Researcher: The target is a type II toxin-antitoxin system PemK/MazF family toxin: MEINSFDIVLCEFYFSNLNQSKKRPVLVFKNNLPFDDFIAIPISSKIEKMSNDEILIELKNFENGSIPVKSKLILRKTFVVSKSSVIKKYGTVKEDFFKYTKKQFCKYFEC

The starting antibody Fv, with its heavy chain (HC) and light chain (LC) each numbered sequentially, is: VH: QVQLVQSGAEVKKPGASVKVSCKASGYIFSNHFVHWVRQAPGQGLEWMGYIFPVLGITKYNEKFKGKATMTSDTSASTAYMELSSLRSDDTAVYYCARPEGMLGSFAYWGQGTTVTVSS VL: DIVMTQSPSTLSASVGDRVTITCKASQSIDDEVAWYQQKPGKAPKLLISDDLELESGVPSRFSGSGSGTEFTLTISSLQPDDFATYFCQQVYSFPLTFGQGTKLEIK

In silico complex, binder last:
Amino acid sequence: MEINSFDIVLCEFYFSNLNQSKKRPVLVFKNNLPFDDFIAIPISSKIEKMSNDEILIELKNFENGSIPVKSKLILRKTFVVSKSSVIKKYGTVKEDFFKYTKKQFCKYFEC
Amino acid sequence: QVQLVQSGAEVKKPGASVKVSCKASGYIFSNHFVHWVRQAPGQGLEWMGYIFPVLGITKYNEKFKGKATMTSDTSASTAYMELSSLRSDDTAVYYCARPEGMLGSFAYWGQGTTVTVSS
Amino acid sequence: DIVMTQSPSTLSASVGDRVTITCKASQSIDDEVAWYQQKPGKAPKLLISDDLELESGVPSRFSGSGSGTEFTLTISSLQPDDFATYFCQQVYSFPLTFGQGTKLEIK
Repeated sequence: MEINSFDIVLCEFYFSNLNQSKKRPVLVFKNNLPFDDFIAIPISSKIEKMSNDEILIELKNFENGSIPVKSKLILRKTFVVSKSSVIKKYGTVKEDFFKYTKKQFCKYFEC
Repeated sequence: QVQLVQSGAEVKKPGASVKVSCKASGYIFSNHFVHWVRQAPGQGLEWMGYIFPVLGITKYNEKFKGKATMTSDTSASTAYMELSSLRSDDTAVYYCARPEGMLGSFAYWGQGTTVTVSS
Repeated sequence: DIVMTQSPSTLSASVGDRVTITCKASQSIDDEVAWYQQKPGKAPKLLISDDLELESGVPSRFSGSGSGTEFTLTISSLQPDDFATYFCQQVYSFPLTFGQGTKLEIK
């Protein structure tokens, strides 16, 4: 499965501290890391409280595909994950939404 | 196996500087945040900041800006933290730590480096 | 900065006791808390991750609960190996902050 920046994908994670797996949708923020890794921003449907490091994502932000419900990107929880963890591609966000996300990422992480 | 191995204990005079190293193994060093946490004698834990080598970005707890400088050498799989203008209240154990898969909760810790500042 | 306040500061208990350590955040942090155990001369050990999940290899007698501003670490039946200092940590926003610690001592 080809994974590109702008993509929204479902990943399965095995955490050594959990001794189990979880599935979580993520935004592919930066592809092309060594060893088929990518930088991911996790997505949560828990949008009742929003902080400055969280970005609303909804159907209107997608170029192709969708997510089941209005959700949020959680910038503070950015992490690196292997492409082998990707089990499904939900779609791709619009370029202007991705550019906005990059701007907010660098504001939060001071890049 | 993920390991973080830190440099040995240091004894310094006030006004000196010290550079603590944290050598990583068992994972792709550049792909993961490295955080620094200090613990003064008999005290709790204080987050000092991080470096994210693949993006070359750092973030400091405001309390330690100007005191700490965090760098890395990807070719040596090593993170560094330099403390400048040491004072006696900089006496502490300094840990490097790495989160597991997510930013914030530290699954992996170095053994700690004791820095003692005394006249 | 989010202040994490632990109680009690010191807790005396016997093997087999059920103990509860609480941590209060100065603002809502959802469930974004982690818990650590630290023994003298050693680095902290992660017990409960920031989604209230038990770390791999941690005995099932440890559990975390709570949301919003109040969180608890529970040890259902205290064992000799559990006498240590315990810290909570919020992972909701920078700067990341820890509680001041709870020293669990043998009675």

Modeller: Every structure and outcome here is a computed prediction, not a measurement.

Researcher: The first variant combines HC L103I in CDR-H3 with LC F94Y in CDR-L3. The leucine rests against target R76 and F109, the phenylalanine against target Y108 and F109. Is it better, worse or the same as the start?

Modeller: Predicted binding is worse, so the starting design remains the current lead. The variant cannot be placed reliably on the target, and neither mutation can be blamed alone.

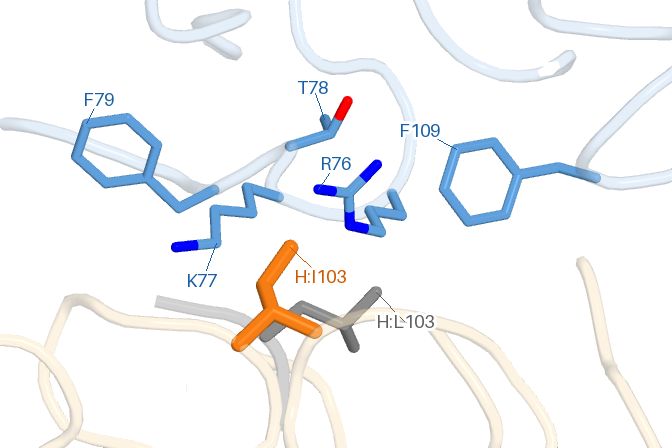
HC L103I near target R76, K77 and F109, with the old side chain gray, the new one orange and target residues blue. Throughout, dashed lines are the polar contacts of just the one model drawn; the text follows the consensus of the predictions, so the two can differ.

Researcher: LC S56A changes a CDR-L2 serine that lies against target N17. Is binding tighter or looser?

Modeller: Neither; predicted affinity roughly matches the current lead, which stays. Alanine only grazes N17, and the hydrogen bond from HC K59 to the target Y108 backbone disappears, apparently at little cost.

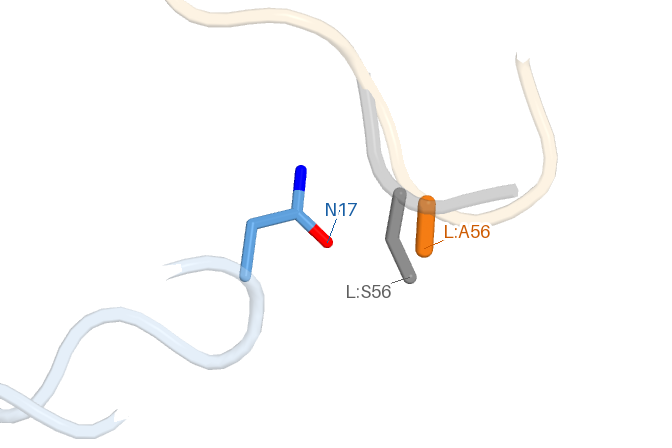
LC S56A beside target N17, with the old binder overlaid on the new pose.

Researcher: What is the impact of HC F52K with LC F94V? HC F52, in CDR-H2, sits on target I39 and V80, and LC F94 on target Y108 and F109.

Modeller: Predicted binding strength falls sharply, and the pair is discarded. No dependable pose emerges. Burying a charged lysine against hydrophobic strand residues is plausibly costly, though the smaller valine may contribute.

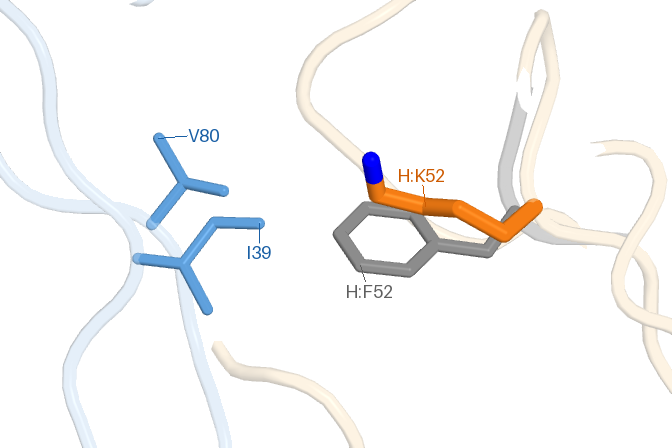
HC F52K near target I39 and V80, with the variant overlaid on the earlier design's pose.

Researcher: HC G101Y replaces a CDR-H3 glycine that just brushes target F79. Is that better, worse or the same?

Modeller: About the same in the prediction, so glycine stays. Tyrosine also only brushes F79, suggesting that its ring finds little useful packing.

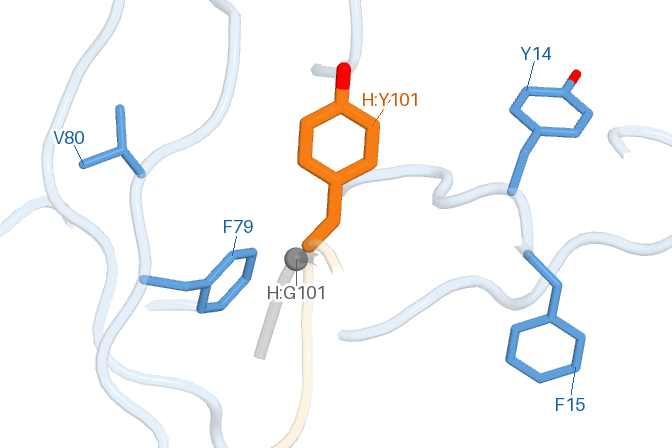
HC G101Y with target Y14, F15, F79 and V80.

Researcher: Also in CDR-H3, HC M102 leans on target K77, and HC L103 on target R76 and F109. Does M102P with L103Q bind more tightly or more loosely?

Modeller: More tightly, as modelled, and this becomes the current lead. Proline keeps the K77 contact, while glutamine finds no steady partner. The contacts don't explain the gain. Proline may stiffen the loop in a useful shape, but neither mutation is tested alone.

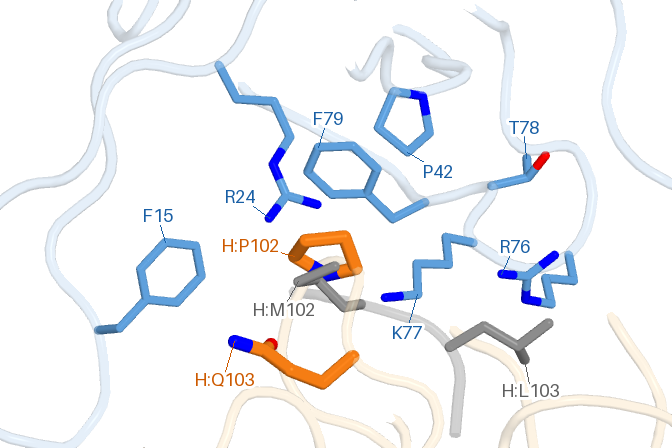
HC M102P and L103Q near target R76, K77, T78 and F79.

Researcher: How does HC P102D, replacing that proline against target K77, affect binding strength?

Modeller: Computed strength is essentially unaffected, and proline stays. Aspartate meets target F79 and forms a salt bridge with target R24. These gains may offset lost rigidity and the cost of stripping water from a charge.

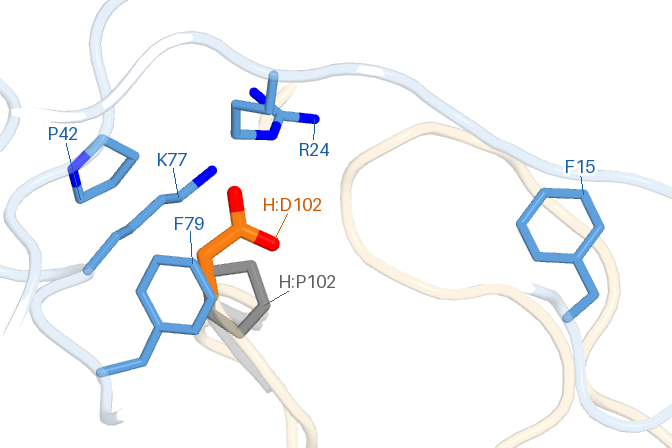
HC P102D near target R24, K77 and F79.

Researcher: HC I28 in CDR-H1 lies against target F35. Is I28D better, worse or the same?

Modeller: Far worse by prediction, so isoleucine stays. Aspartate still touches F35 but sits close to the negative charge of target D37. Repulsion and poorer hydrophobic contact probably outweigh a new salt bridge between HC K65 and target E110.

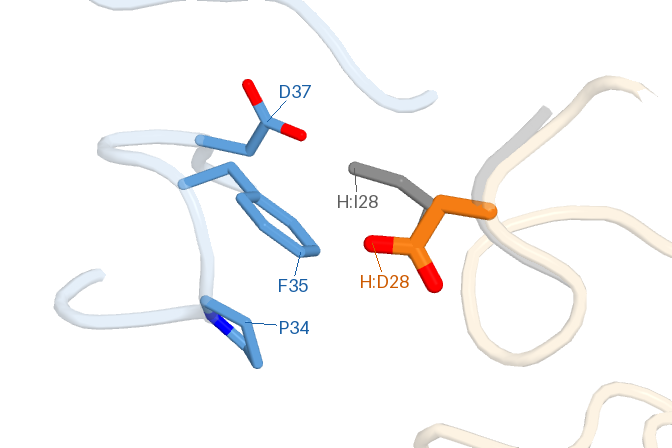
HC I28D with target P34, F35 and D37.

Researcher: HC T58 in CDR-H2 skims target F109 and E110. Is T58A tighter or looser?

Modeller: Neither; expected affinity is about level, and the mutation is not kept. Alanine skims only F109, so this side chain seems peripheral. The bridge from HC K65 to target E110 appears again, without evident benefit.

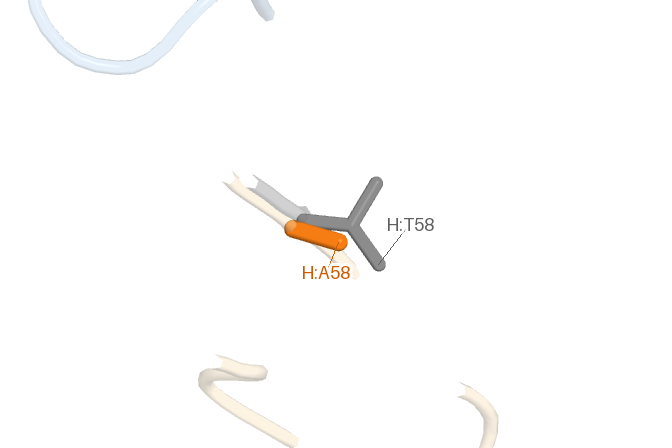
HC T58A, with no target residue close enough to be drawn.

Researcher: What does LC L54S do? That CDR-L2 leucine makes only glancing contact with target N17.

Modeller: Predicted binding strength hardly changes, and the current lead stands. Serine has no stable target contact, the pose shifts, and HC I57 leaves target C111. The leucine probably contributes little.

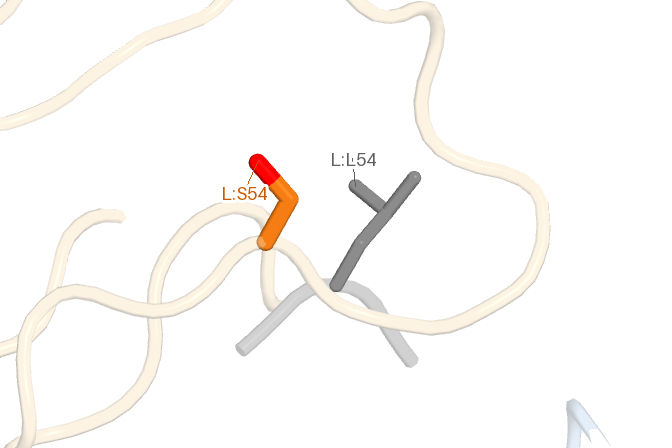
LC L54S, with no target residue near enough to show.

Researcher: HC I57 in CDR-H2 contacts target F109 and C111, while LC E32 in CDR-L1 forms salt bridges with target R76 and K77. Is HC I57V with LC E32M better, worse or the same?

Modeller: Worse, as computed, so neither is kept. Valine retains both contacts, but methionine only grazes target I74, R76 and K77. HC K59 also loses its bridge to target E110, while HC K65 gains one. Removing the acid beside a basic loop is a likely cause, although the pair leaves that unproven.

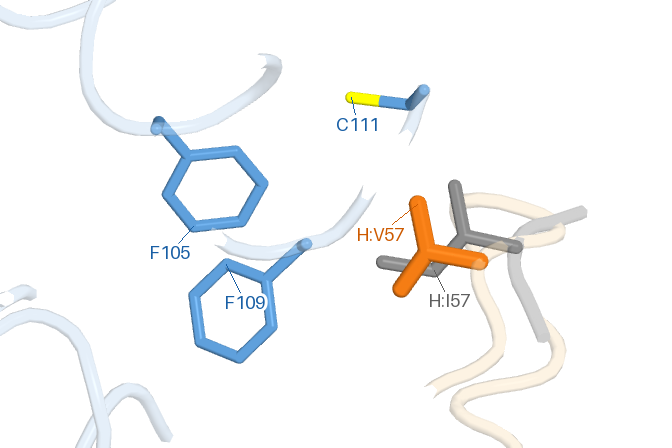
HC I57V with target F105, F109 and C111.

Researcher: HC N31 in CDR-H1 hydrogen-bonds to target D37 and rests on target V80, while HC G101 brushes target F79. Is N31I with G101F tighter or looser?

Modeller: Much looser in the prediction, with no trustworthy pose, and both are dropped. An isoleucine side chain cannot make that hydrogen bond. Since tyrosine is tolerated at HC 101, N31I is the likelier cause, though it is not isolated.

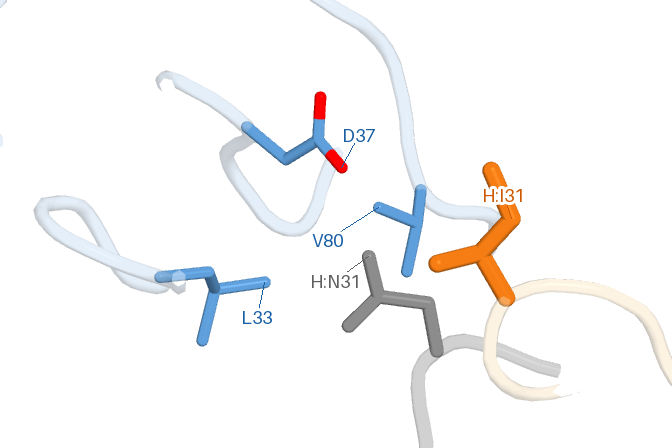
HC N31I with target L33, D37 and V80.

Researcher: In the current lead, LC F94 sits against target Y108. What is the impact of F94L?

Modeller: Predicted binding strength increases, making this the current lead. Leucine keeps the Y108 contact, and HC I57 now reaches target F105. Leucine may let the binder settle better against these helical aromatics. The earlier tyrosine and valine came with other mutations, so they give no clean comparison.

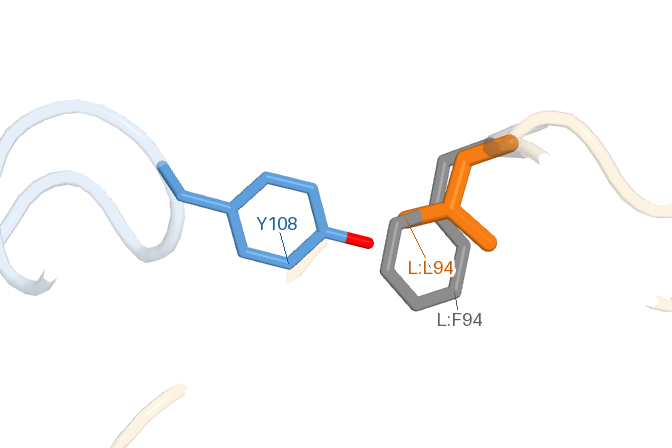
LC F94L beside target Y108.

Researcher: HC N31W replaces the asparagine that bonds to target D37 and touches target V80. Better, worse or the same?

Modeller: Predicted binding is far worse, so asparagine stays. Tryptophan preserves both interactions, but HC Y50, F52 and V54 lose their contacts with target F109, V80 and L33, respectively. Its bulk probably pries CDR-H2 away, so a hydrogen bond alone seems insufficient here.

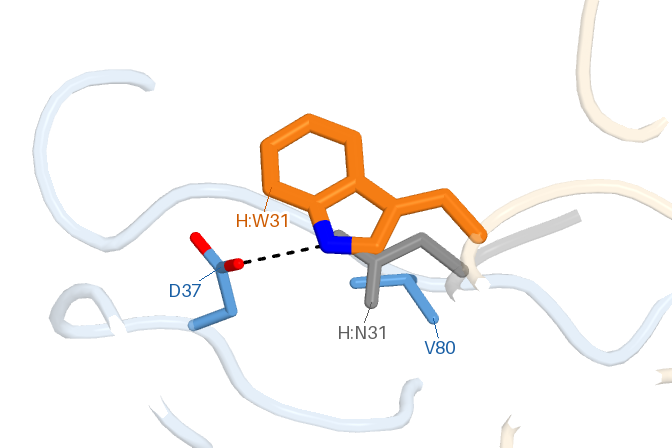
HC N31W with target D37 and V80.

Researcher: LC E32 bridges to target R76 and K77 while lying near the like-charged target E54. LC V91 in CDR-L3 scarcely reaches R76. Is E32W with V91W tighter or looser?

Modeller: Much looser, as modelled, and the current lead stays. There is no reliable pose to inspect, but the salt bridges would be lost, and two large rings may crowd the basic loop.

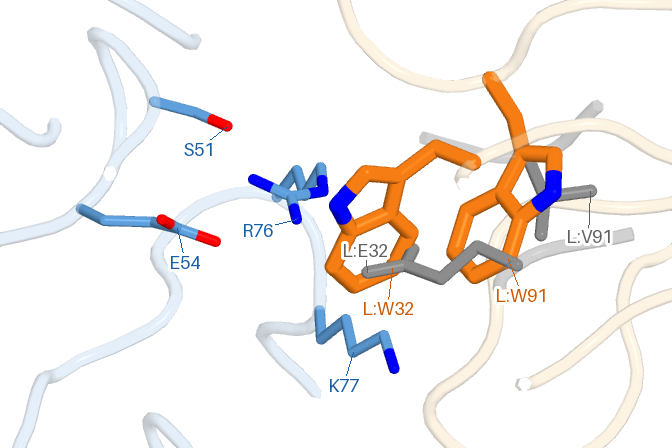
LC E32W and V91W with target S51, E54, R76 and K77.

Researcher: How does HC G101A with LC V91L affect binding? The old residues lightly touch target F79 and R76, respectively.

Modeller: Computed binding strength increases, and both join the current lead. Alanine nestles against F79. Leucine still only skims R76, but neighbouring LC Y92 gains packing there. HC I57 loses target F105, and LC E32 its bridge to target K77. Modest enlargements may improve the fit, though the credit cannot be divided.

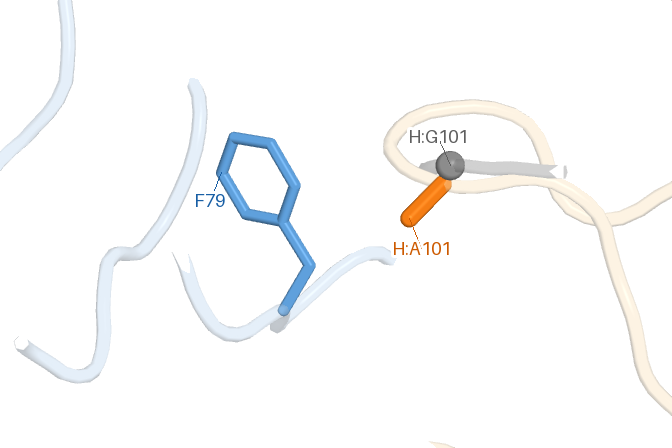
HC G101A beside target F79.

Researcher: Which design is best overall?

Modeller: The one carrying HC G101A, M102P and L103Q with LC V91L and F94L. It is predicted to bind far better than the start, with a confidently modelled interface: VH: QVQLVQSGAEVKKPGASVKVSCKASGYIFSNHFVHWVRQAPGQGLEWMGYIFPVLGITKYNEKFKGKATMTSDTSASTAYMELSSLRSDDTAVYYCARPEAPQGSFAYWGQGTTVTVSS VL: DIVMTQSPSTLSASVGDRVTITCKASQSIDDEVAWYQQKPGKAPKLLISDDLELESGVPSRFSGSGSGTEFTLTISSLQPDDFATYFCQQLYSLPLTFGQGTKLEIK

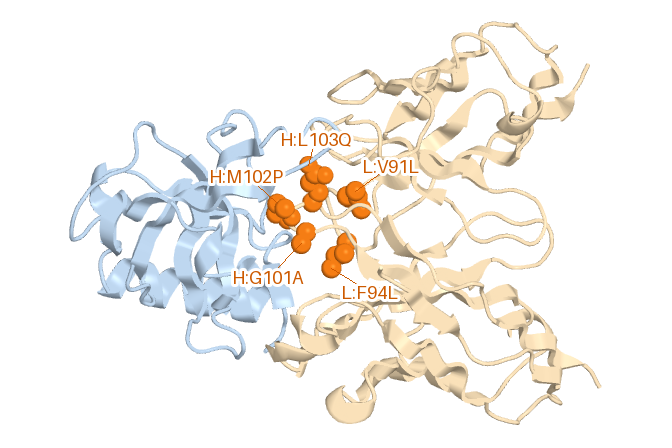
The final complex, with the target pale blue, the binder pale orange and side chains that differ from the start as orange spheres.

Researcher: What does this target want from a binder?

Modeller: The predictions favor hydrophobic and aromatic side chains over its nonpolar surface. HC F33, Y50 and I57 meet target F109, HC L55 covers target I39 and F105, and HC I28, F52 and V54 meet target F35, V80 and L33, respectively. Beside target D37, they favor a compact hydrogen-bonding residue like HC N31.

Acids suit the target's basic residues: LC E32 pairs with target R76, LC D31 with target K46, and LC D51 and E53 with target K22. LC Y92 adds packing against target S51 and R76.

The favored design has compact alanine and proline at HC 101 and 102, both against target F79. Leucine at LC 94 is the only gain isolated to one mutation, although it has no steady target contact in the final model.

The predictions argue against an acid at HC 28 and bulk at HC 31. Less certainly, because those mutations come in pairs, they also disfavor a charge at HC 52, losing the acid at LC 32 and a large ring at LC 91.